# Reading a minibinder's interface with a peptidase domain

## The two chains and the site

Target, a peptidase S24/S26A/S26B/S26C domain-containing protein from Eubacteriales: MKVVDNESYLKEMLFLLQENRQIAIPVSGNSMTPFLCGGRDFVILRKCEKNELRTGDIVLYQRIQGQFVLHRIQKIRGQNFYAIGDAQSVVEGPISVERICGKVYGIQRKGRWLGHRNFFDWFFKKIWIHVIPLRRHILIIWNRIHFSLAFCFQKCGKQI

Starting binder, 73 residues: MEVDYKKFFEKYPDYFKGDGIILLFGDDPSEEVPEEYLDYFRYDKELKLWVIRFTEESLKEFVKYYREFKKKQ

This is the structural model for those sequences.
Amino acid sequence: MKVVDNESYLKEMLFLLQENRQIAIPVSGNSMTPFLCGGRDFVILRKCEKNELRTGDIVLYQRIQGQFVLHRIQKIRGQNFYAIGDAQSVVEGPISVERICGKVYGIQRKGRWLGHRNFFDWFFKKIWIHVIPLRRHILIIWNRIHFSLAFCFQKCGKQI
Amino acid sequence: MEVDYKKFFEKYPDYFKGDGIILLFGDDPSEEVPEEYLDYFRYDKELKLWVIRFTEESLKEFVKYYREFKKKQ
């Protein structure tokens, strides 16, 4: 699985998105873990209209500093939105909706394309975005459980 | 212009296992792209779907000519 992190080719992809083409790209980074993992997963992107954006959608947008970010919409307020990675506890925003380059319409997770009734998609879209105040504590407890299990098995110390 | 990538994946499960950037066309690319790129498209008649895979460098080259071709139309 290939990681995408080069701004130069992303500008070409923006043009193709503006031409209403669907583009499959690999997920990079770990800010959307455990739902999406860099080096493992793919997303299908397409241009969307501003009125199609909903809380819980995953969007590709460009920060003022130039980074391309794939994060979940936490809320929309007028011409701005607020976003957060699923592995993060601090909301980013306000961000202009004009910075959105595309919306995720398809997800390949662990080599399988997600359908309408996927529990993890539903959970992260509908539940996880509403527990942001508790998220830091939940992630700390989760990480301690996984670290302890990985240590006890002493297999390979894999990333969790 | 919306294409059914899910039916393509079910029919060709190994196509997304590689690396690269994948572009999907729901219409015949012969009128939209330079002739030299047509041989790189994979076409499925039942799905009416054309798919092409790029590296980062080849995508940049393609988009350069794709922009020029679109202007002539």
């Amino acid at each position: 699985m290939k990681v995408v992190d080069n701004e130069s080719y992303l500008k070409e992809m923006l043009f193709l998105l503006q031409e209403n083409r669907q583009i499959a790209i690999p997920v990079s980074g770990n800010s959307m873990t455990p739902f999406l993992c860099g080096g493992r997963d793919f997303v299908i992107l397409r241009k969307c209209e501003k009125n199609e954006l909903r809380t819980g959608d995953i969007v590709l947008y460009q920060r003022i500093q130039g980074q391309f970010v794939l994060h979940r919409i936490q809320k929309i307020r007028g011409q701005n939105f607020y976003a957060i990675g699923d592995a993060q506890s601090v909301v980013e925003g306000p961000i202009s909706v004009e910075r959105i380059c595309g919306k995720v319409y398809g997800i390949q997770r662990k080599g399988r394309w997600l359908g309408h009734r996927n529990f993890f998609d539903w959970f992260f879209k509908k539940i996880w975005i509403h527990v942001i105040p508790l998220r830091r504590h939940i992630l700390i407890i989760w990480n301690r459980i996984h670290f302890s299990l990985a240590f006890c098995f002493q297999k390979c110390g894999k990333q969790i | 212009m919306e294409v059914d990538y899910k039916k393509f994946f079910e029919k060709y499960p190994d196509y997304f296992k590689g690396d690269g950037i994948i572009l999907l066309f729901g219409d015949d690319p012969s009128e939209e792209v330079p002739e030299e790129y047509l041989d790189y498209f994979r076409y499925d008649k039942e799905l009416k779907l054309w798919v092409i895979r790029f590296t980062e460098e080849s995508l940049k080259e393609f988009v350069k000519y794709y922009r020029e071709f679109k202007k002539k139309q």

The site combines a target helix, bearing S8, Y9, E12, F15, L16 and E19, with a neighbouring sheet. The binder lays its helix 3 along that helix and pairs its strand 1 with target Q22 and A24, while its helix 1 reaches target I44 and W113. Salt bridges to target E19, R21 and R46 line the rim.

All structures and binding effects here are a model's predictions, presumably reasonable but not measured. Each round mutates the incumbent, the best design so far, and is judged against it. Residues belong to the binder unless labelled as the target's.

## Helix 3 and the rim

Round 1 is E32→R + K70→E. In the starting design, E32 forms a salt bridge with target R21, and K70 forms one with target E19. Swapping in this pair is predicted to leave a weaker binder. Each new side chain sits near a charge of its own sign, so attraction has probably become repulsion, though the two costs cannot be separated.

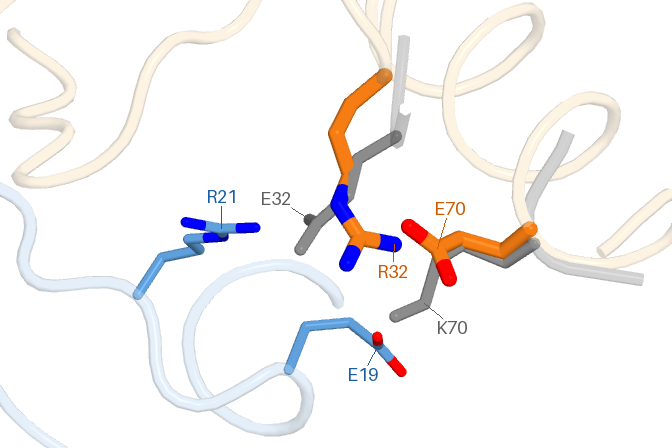
E32→R + K70→E beside target E19 and R21, with old side chains gray, new ones orange and target residues blue. The close-ups each come from a single predicted structure, whose polar contacts are dashed; a bond that most other predictions lack is treated as absent in the text.

Round 2 makes K60→Y, replacing a lysine that hydrogen-bonds to target S8 and lies against target Y9 and E12. The variant's engagement with the target likely remains steady, and the incumbent stays. The tyrosine keeps only target E12, while Y5 and F9 gain contacts on the target's sheet. Either the bond to the serine is worth little or those gains offset it.

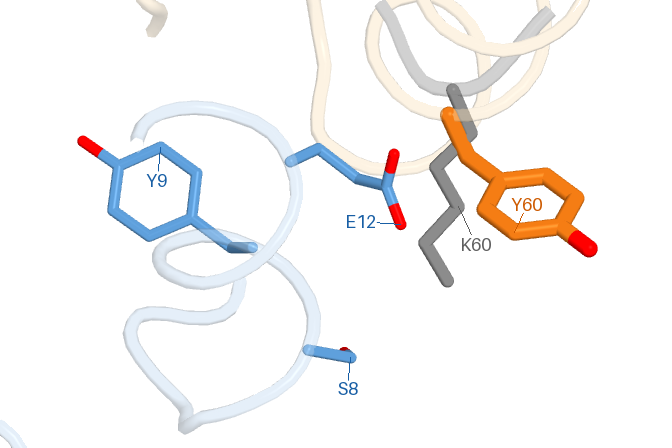
K60→Y with target S8, Y9 and E12.

Round 3 combines F9→L + V63→L. F9 rests on target W113, and V63 sits among target E12, F15 and L16. Bearing these substitutions, the binder is predicted to bind far less strongly. The model finds no convincing placement for it, so there are no new contacts to read. Both mutations preserve hydrophobicity, which suggests that shape matters at one or both positions.

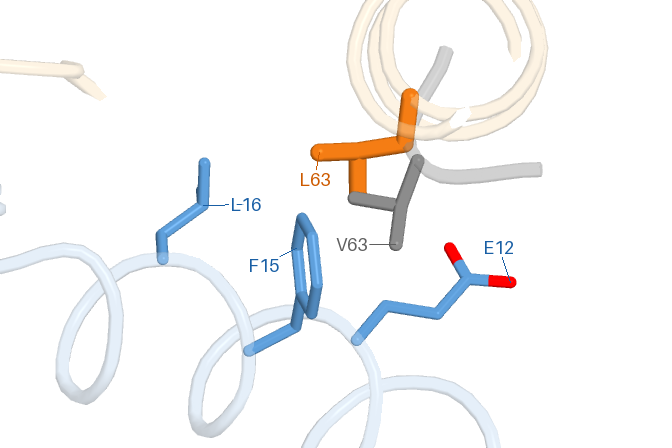
V63→L with target E12, F15 and L16.

Round 4 tries E2→Q + D19→Y. E2 pairs with target R46, whereas D19, in a loop, has no lasting target contact. Swapping these in should leave a much weaker binder, and its modelled position becomes uncertain. Glutamine cannot supply the salt bridge's negative charge, and tyrosine might disturb the loop, but either could be responsible.

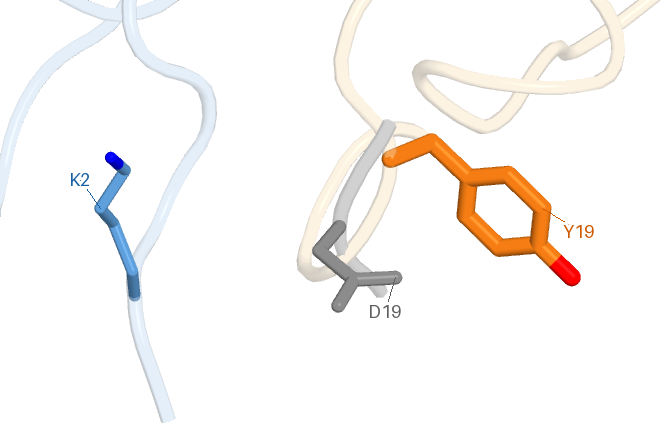
D19→Y with target K2.

Round 5 brings Y66→Q + R67→G. Y66 covers target F15, L16 and E19 and hydrogen-bonds to target R21, while R67 leans on target F15. This variant's engagement likely fades sharply, and no reliable complex emerges. Together the mutations strip away much of the cover over target F15, and glycine may also loosen helix 3.

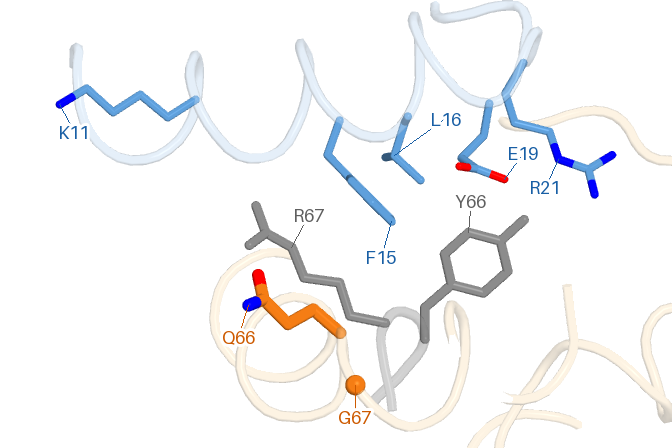
Y66→Q + R67→G, laid onto the earlier design's pose, with target K11, F15, L16, E19 and R21.

Round 6 is L59→K, at a leucine that touches the ring of target Y9. Bearing this substitution, the binder is expected to bind far less strongly, and the model cannot dock it with any certainty. The likely cause is a charge forced onto a nonpolar patch, where it would give up water without finding a partner.

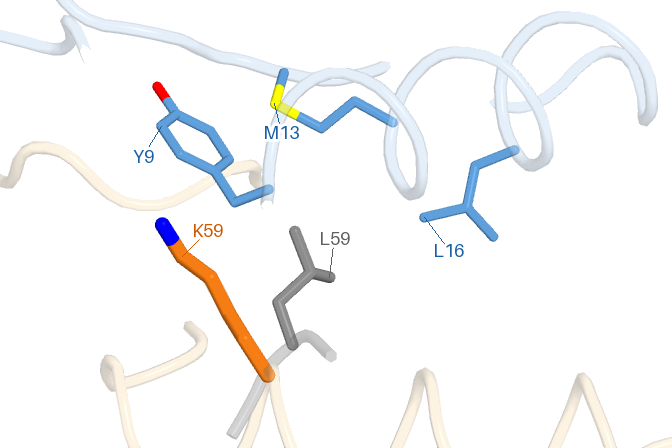
L59→K, laid onto the earlier design's pose, with target Y9, M13 and L16.

## Strand 1 and the loop before it

Round 7 pairs D19→E + L38→A, neither of which starts with a persistent target contact. Swapping them in is predicted to weaken binding. The new residues also stay clear of the target, yet the binder shifts: L23 takes over from I22 in the backbone pairing with target A24, and I21 leaves target Y9. The effect seems indirect, perhaps passing through the binder's own fold.

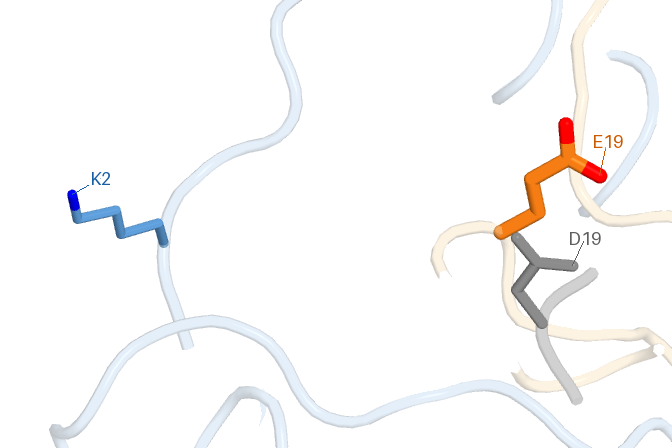
D19→E with target K2.

Round 8 makes I22→V, where the backbone hydrogen-bonds to target A24. The variant's engagement likely intensifies, and it becomes the incumbent. Valine retains the backbone bond, and F16 picks up target Q108. A smaller β-branched residue may let the strand settle more comfortably, but the contacts offer little explanation.

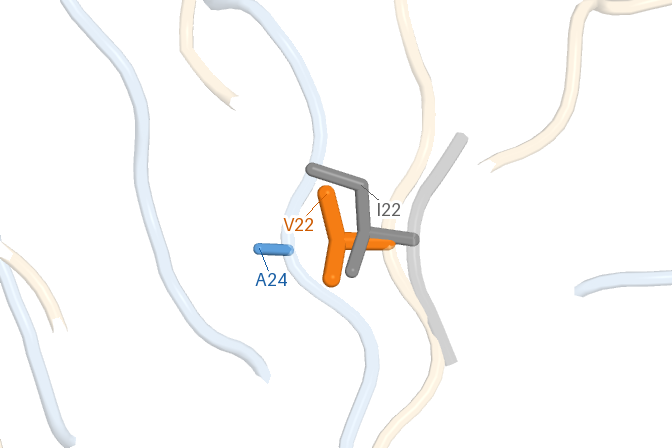
I22→V with target A24.

Round 9 tries L23→N + F62→Y. L23 lies against target L16 and R21, and F62 only grazes target L16. Bearing both, the binder is predicted to bind much less strongly. Y62 contacts target L16 and hydrogen-bonds to target R21, but the strand slips: N23 and F25 now pair with target A24 and Q22, in place of V22 and L24. The new bond apparently cannot make up for the lost leucine and altered register, though neither mutation is tested alone.

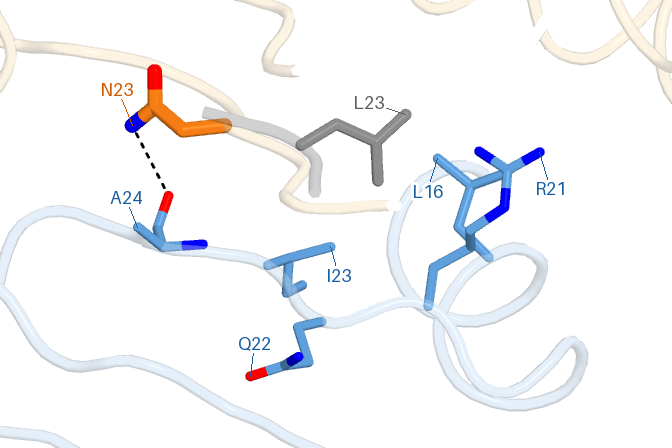
L23→N with target L16, R21, Q22, I23 and A24.

Round 10 is L24→V + K70→E. L24 shares a backbone hydrogen bond with target Q22, and K70 bridges to target E19 while sitting near the positive target R21. Swapping in the pair should leave a far weaker binder, one the model cannot place reliably. K70→E appeared in the milder loss of round 1, which casts suspicion on the valine, but the accompanying mutations and backgrounds differ.

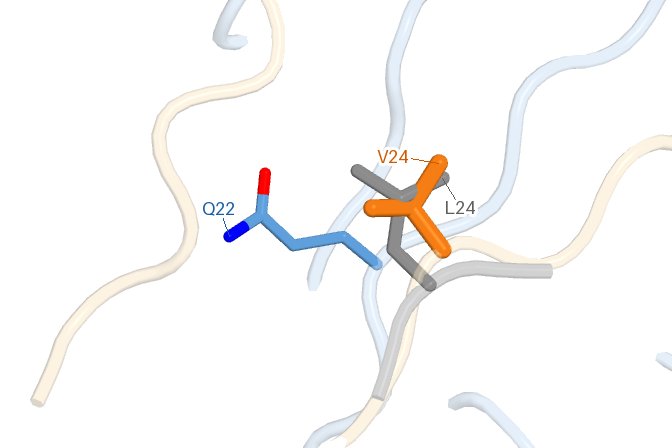
L24→V with target Q22.

## Helix 3 against the target helix

Round 11 combines E56→K + K60→V. In the incumbent, E56 has no stable target contact, and K60 touches target S8 and E12. The variant's engagement likely grows, so both mutations join V22 in a new incumbent. K56 hydrogen-bonds to target N6 and lies along target Y9, V60 meets target Y9 and E12, and R67 gains a salt bridge to target E12. Better cover of the tyrosine is a plausible reason, with the credit belonging to the pair.

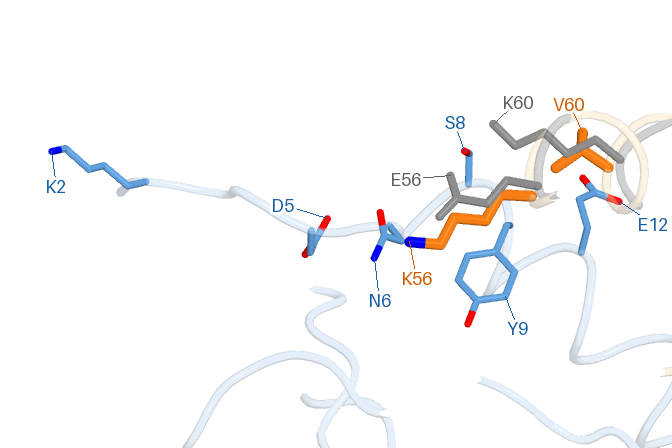
E56→K + K60→V with target K2, D5, N6, S8, Y9 and E12.

Round 12 makes F62→L, at a ring that just brushes target L16. Bearing this substitution, the binder is predicted to bind far less strongly. The leucine holds no target contact, and further away Y5, F9 and F16 lose their contacts with target Q22, I107 and Q108, respectively. So faint an original contact hardly explains the drop. The ring may instead brace the binder's core and position its other side chains.

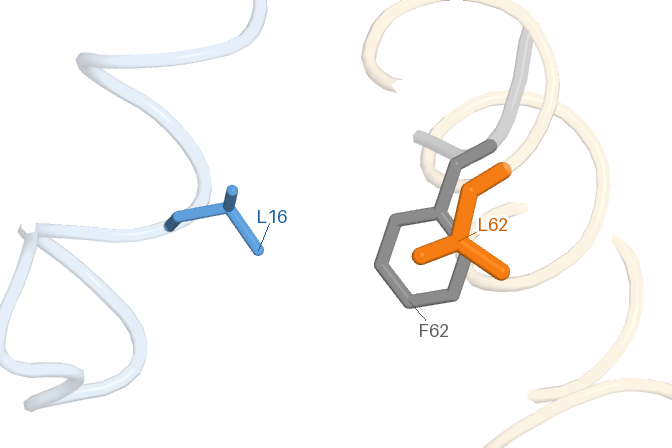
F62→L with target L16.

## Around target Y9 and across the sheet

Round 13 tries I21→F, at a strand residue resting on target Y9. Swapping in phenylalanine is expected to leave a weaker binder. The ring keeps target Y9 and adds target I25 and P26, while L59 reaches target I23. The added contacts do not explain the loss, although a bulky ring could strain the strand's fit.

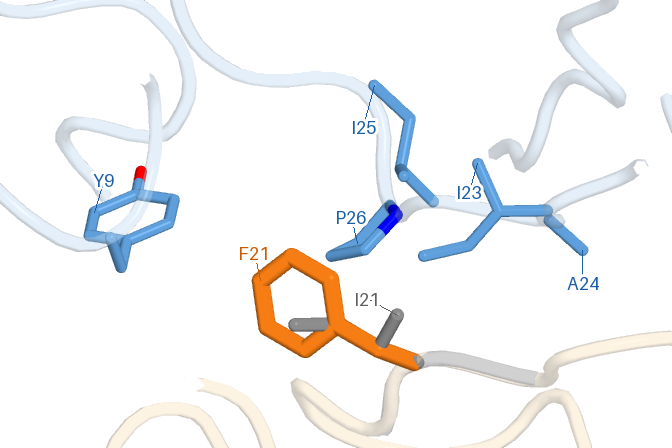
I21→F with target Y9, I23, A24, I25 and P26.

Round 14 is F9→V + E32→Y. F9 now nestles among target I44, I107, Q108 and W113, and E32 still pairs with target R21. This variant's engagement likely fades. Valine reaches only the tryptophan, and Y32 scarcely meets the arginine. A poorly filled patch and a missing salt bridge could each contribute.

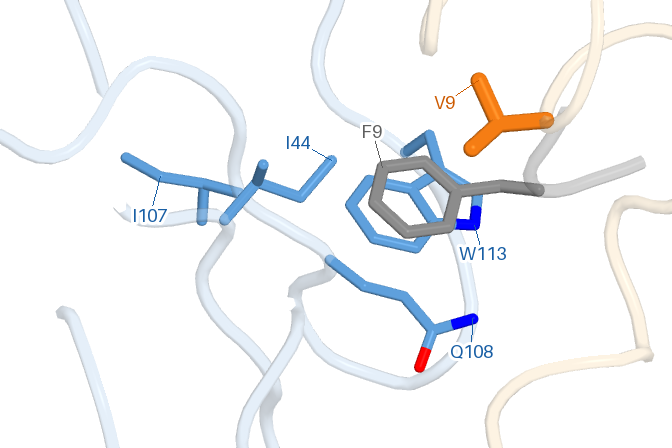
F9→V with target I44, I107, Q108 and W113.

Round 15 brings G20→N + L59→F. G20 skims target A24, P26 and F42, and L59 touches target Y9. Bearing these substitutions, the binder is predicted to bind more strongly, and it takes over as incumbent. N20 remains a marginal contact, but F59 spreads across target Y9, E12, M13 and L16. Y66 gains a hydrogen bond to target E19, while E32 loses its salt bridge. The ring's wider coverage is the tempting explanation, though the asparagine may also help.

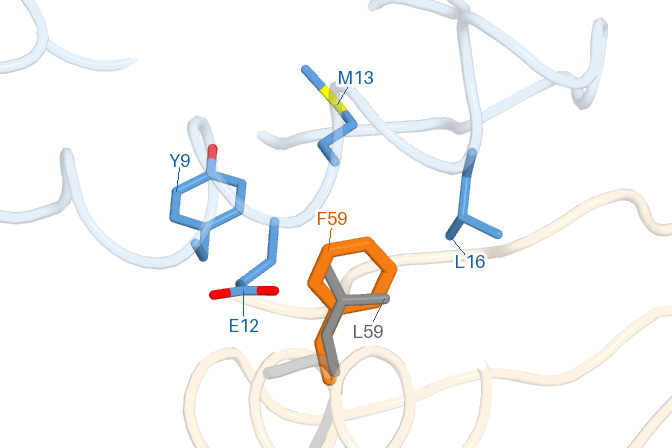
L59→F with target Y9, E12, M13 and L16.

Round 16 tries F16→M + F59→N. F16 contacts target A24, F42 and Q108, and F59 spans the target helix from Y9 to L16. Swapping in these residues should leave a much weaker binder. Methionine keeps target A24 and F42 and trades target Q108 for W113, while N59 hardly reaches the helix. A polar residue at 59 probably suits this patch poorly, as in round 6, but the lost ring at 16 may share the blame.

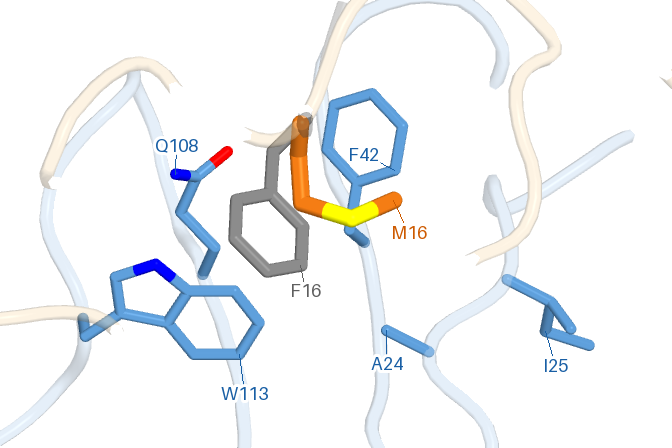
F16→M with target A24, I25, F42, Q108 and W113.

Round 17 combines V22→Y + V63→K. V22 pairs through its backbone with target A24, and V63 sits against target E12 and L16. The variant's engagement likely falls steeply. The binder moves, Y22 loses hold of the target, and K63 forms a salt bridge with target E12 and touches target F15 instead of L16. Bulk in the strand or charge near the target's leucine may dislodge the binder, at a cost the salt bridge does not appear to repay.

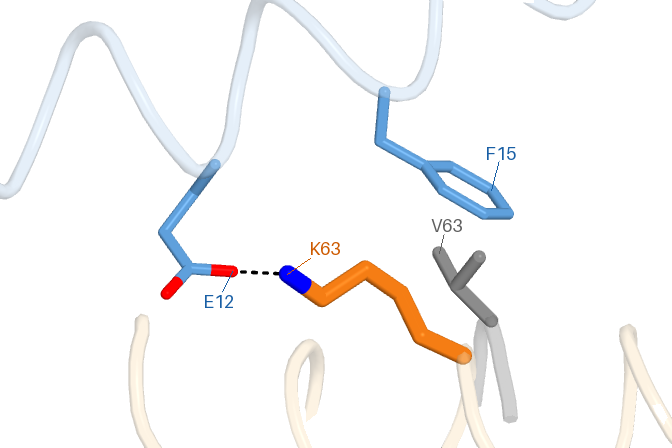
V63→K with target E12 and F15, the old binder laid onto the new pose.

Round 18 is I21→F + F59→V. I21 touches target Y9 and I25, while F59 covers target Y9, E12, M13 and L16. Bearing this pair, the binder is expected to bind less strongly. V59 keeps only target Y9, and F21 extends to target M13, L16 and I23. The ring seems to move into the vacated space without replacing what F59 offered, although I21→F was already unfavorable alone in round 13.

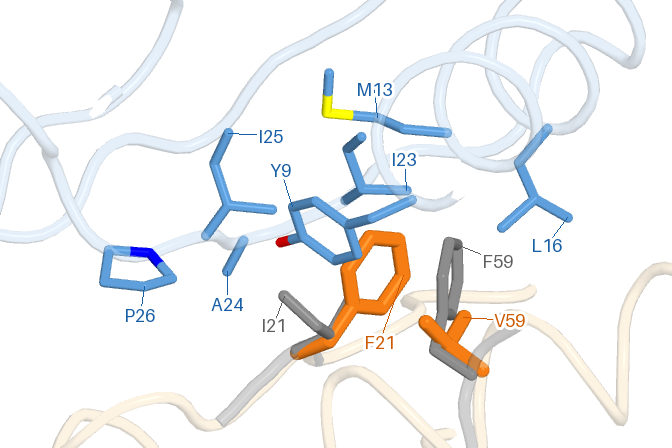
I21→F + F59→V with target Y9, M13, L16, I23, A24, I25 and P26.

## The whole interface

The best design is the incumbent from round 15, carrying G20→N + I22→V + E56→K + L59→F + K60→V. It is predicted to bind far better than the start, and its interface is modelled with confidence.

Its sequence: MEVDYKKFFEKYPDYFKGDNIVLLFGDDPSEEVPEEYLDYFRYDKELKLWVIRFTKESFVEFVKYYREFKKKQ

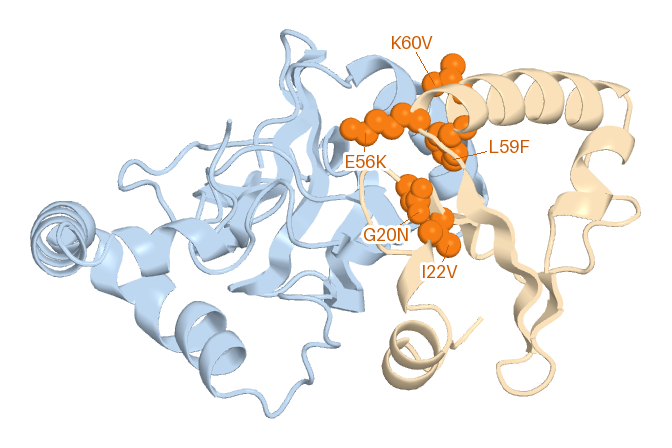
The whole final complex, target pale blue and binder pale orange, with side chains that differ from the start as orange spheres.

The predictions favor nonpolar cover along the target helix. Position 59 wants a hydrophobic residue, with phenylalanine in the best design, flanked by K56 and V60 over target Y9. Compact V63 and aromatic Y66 continue the cover over target L16 and F15. Phenylalanine is preferred to leucine at 62, despite its faint contact.

Along the strand, the predictions favor keeping V22 and L24 paired with target A24 and Q22, with isoleucine rather than phenylalanine at 21 and a nonpolar L23. Aromatic Y5, F9 and F16 cover the target's sheet and W113. At the rim, E2, D27 and R67 complement target R46, R21 and E12. Most of these residues were changed only in pairs or not at all, so their individual worth is less certain.

The changes to avoid, on these predictions, are polar or charged residues at 59, smaller side chains in place of the aromatic rings, like charges facing each other at the rim, and mutations that shift the strand's register, even when they add a hydrogen bond or salt bridge.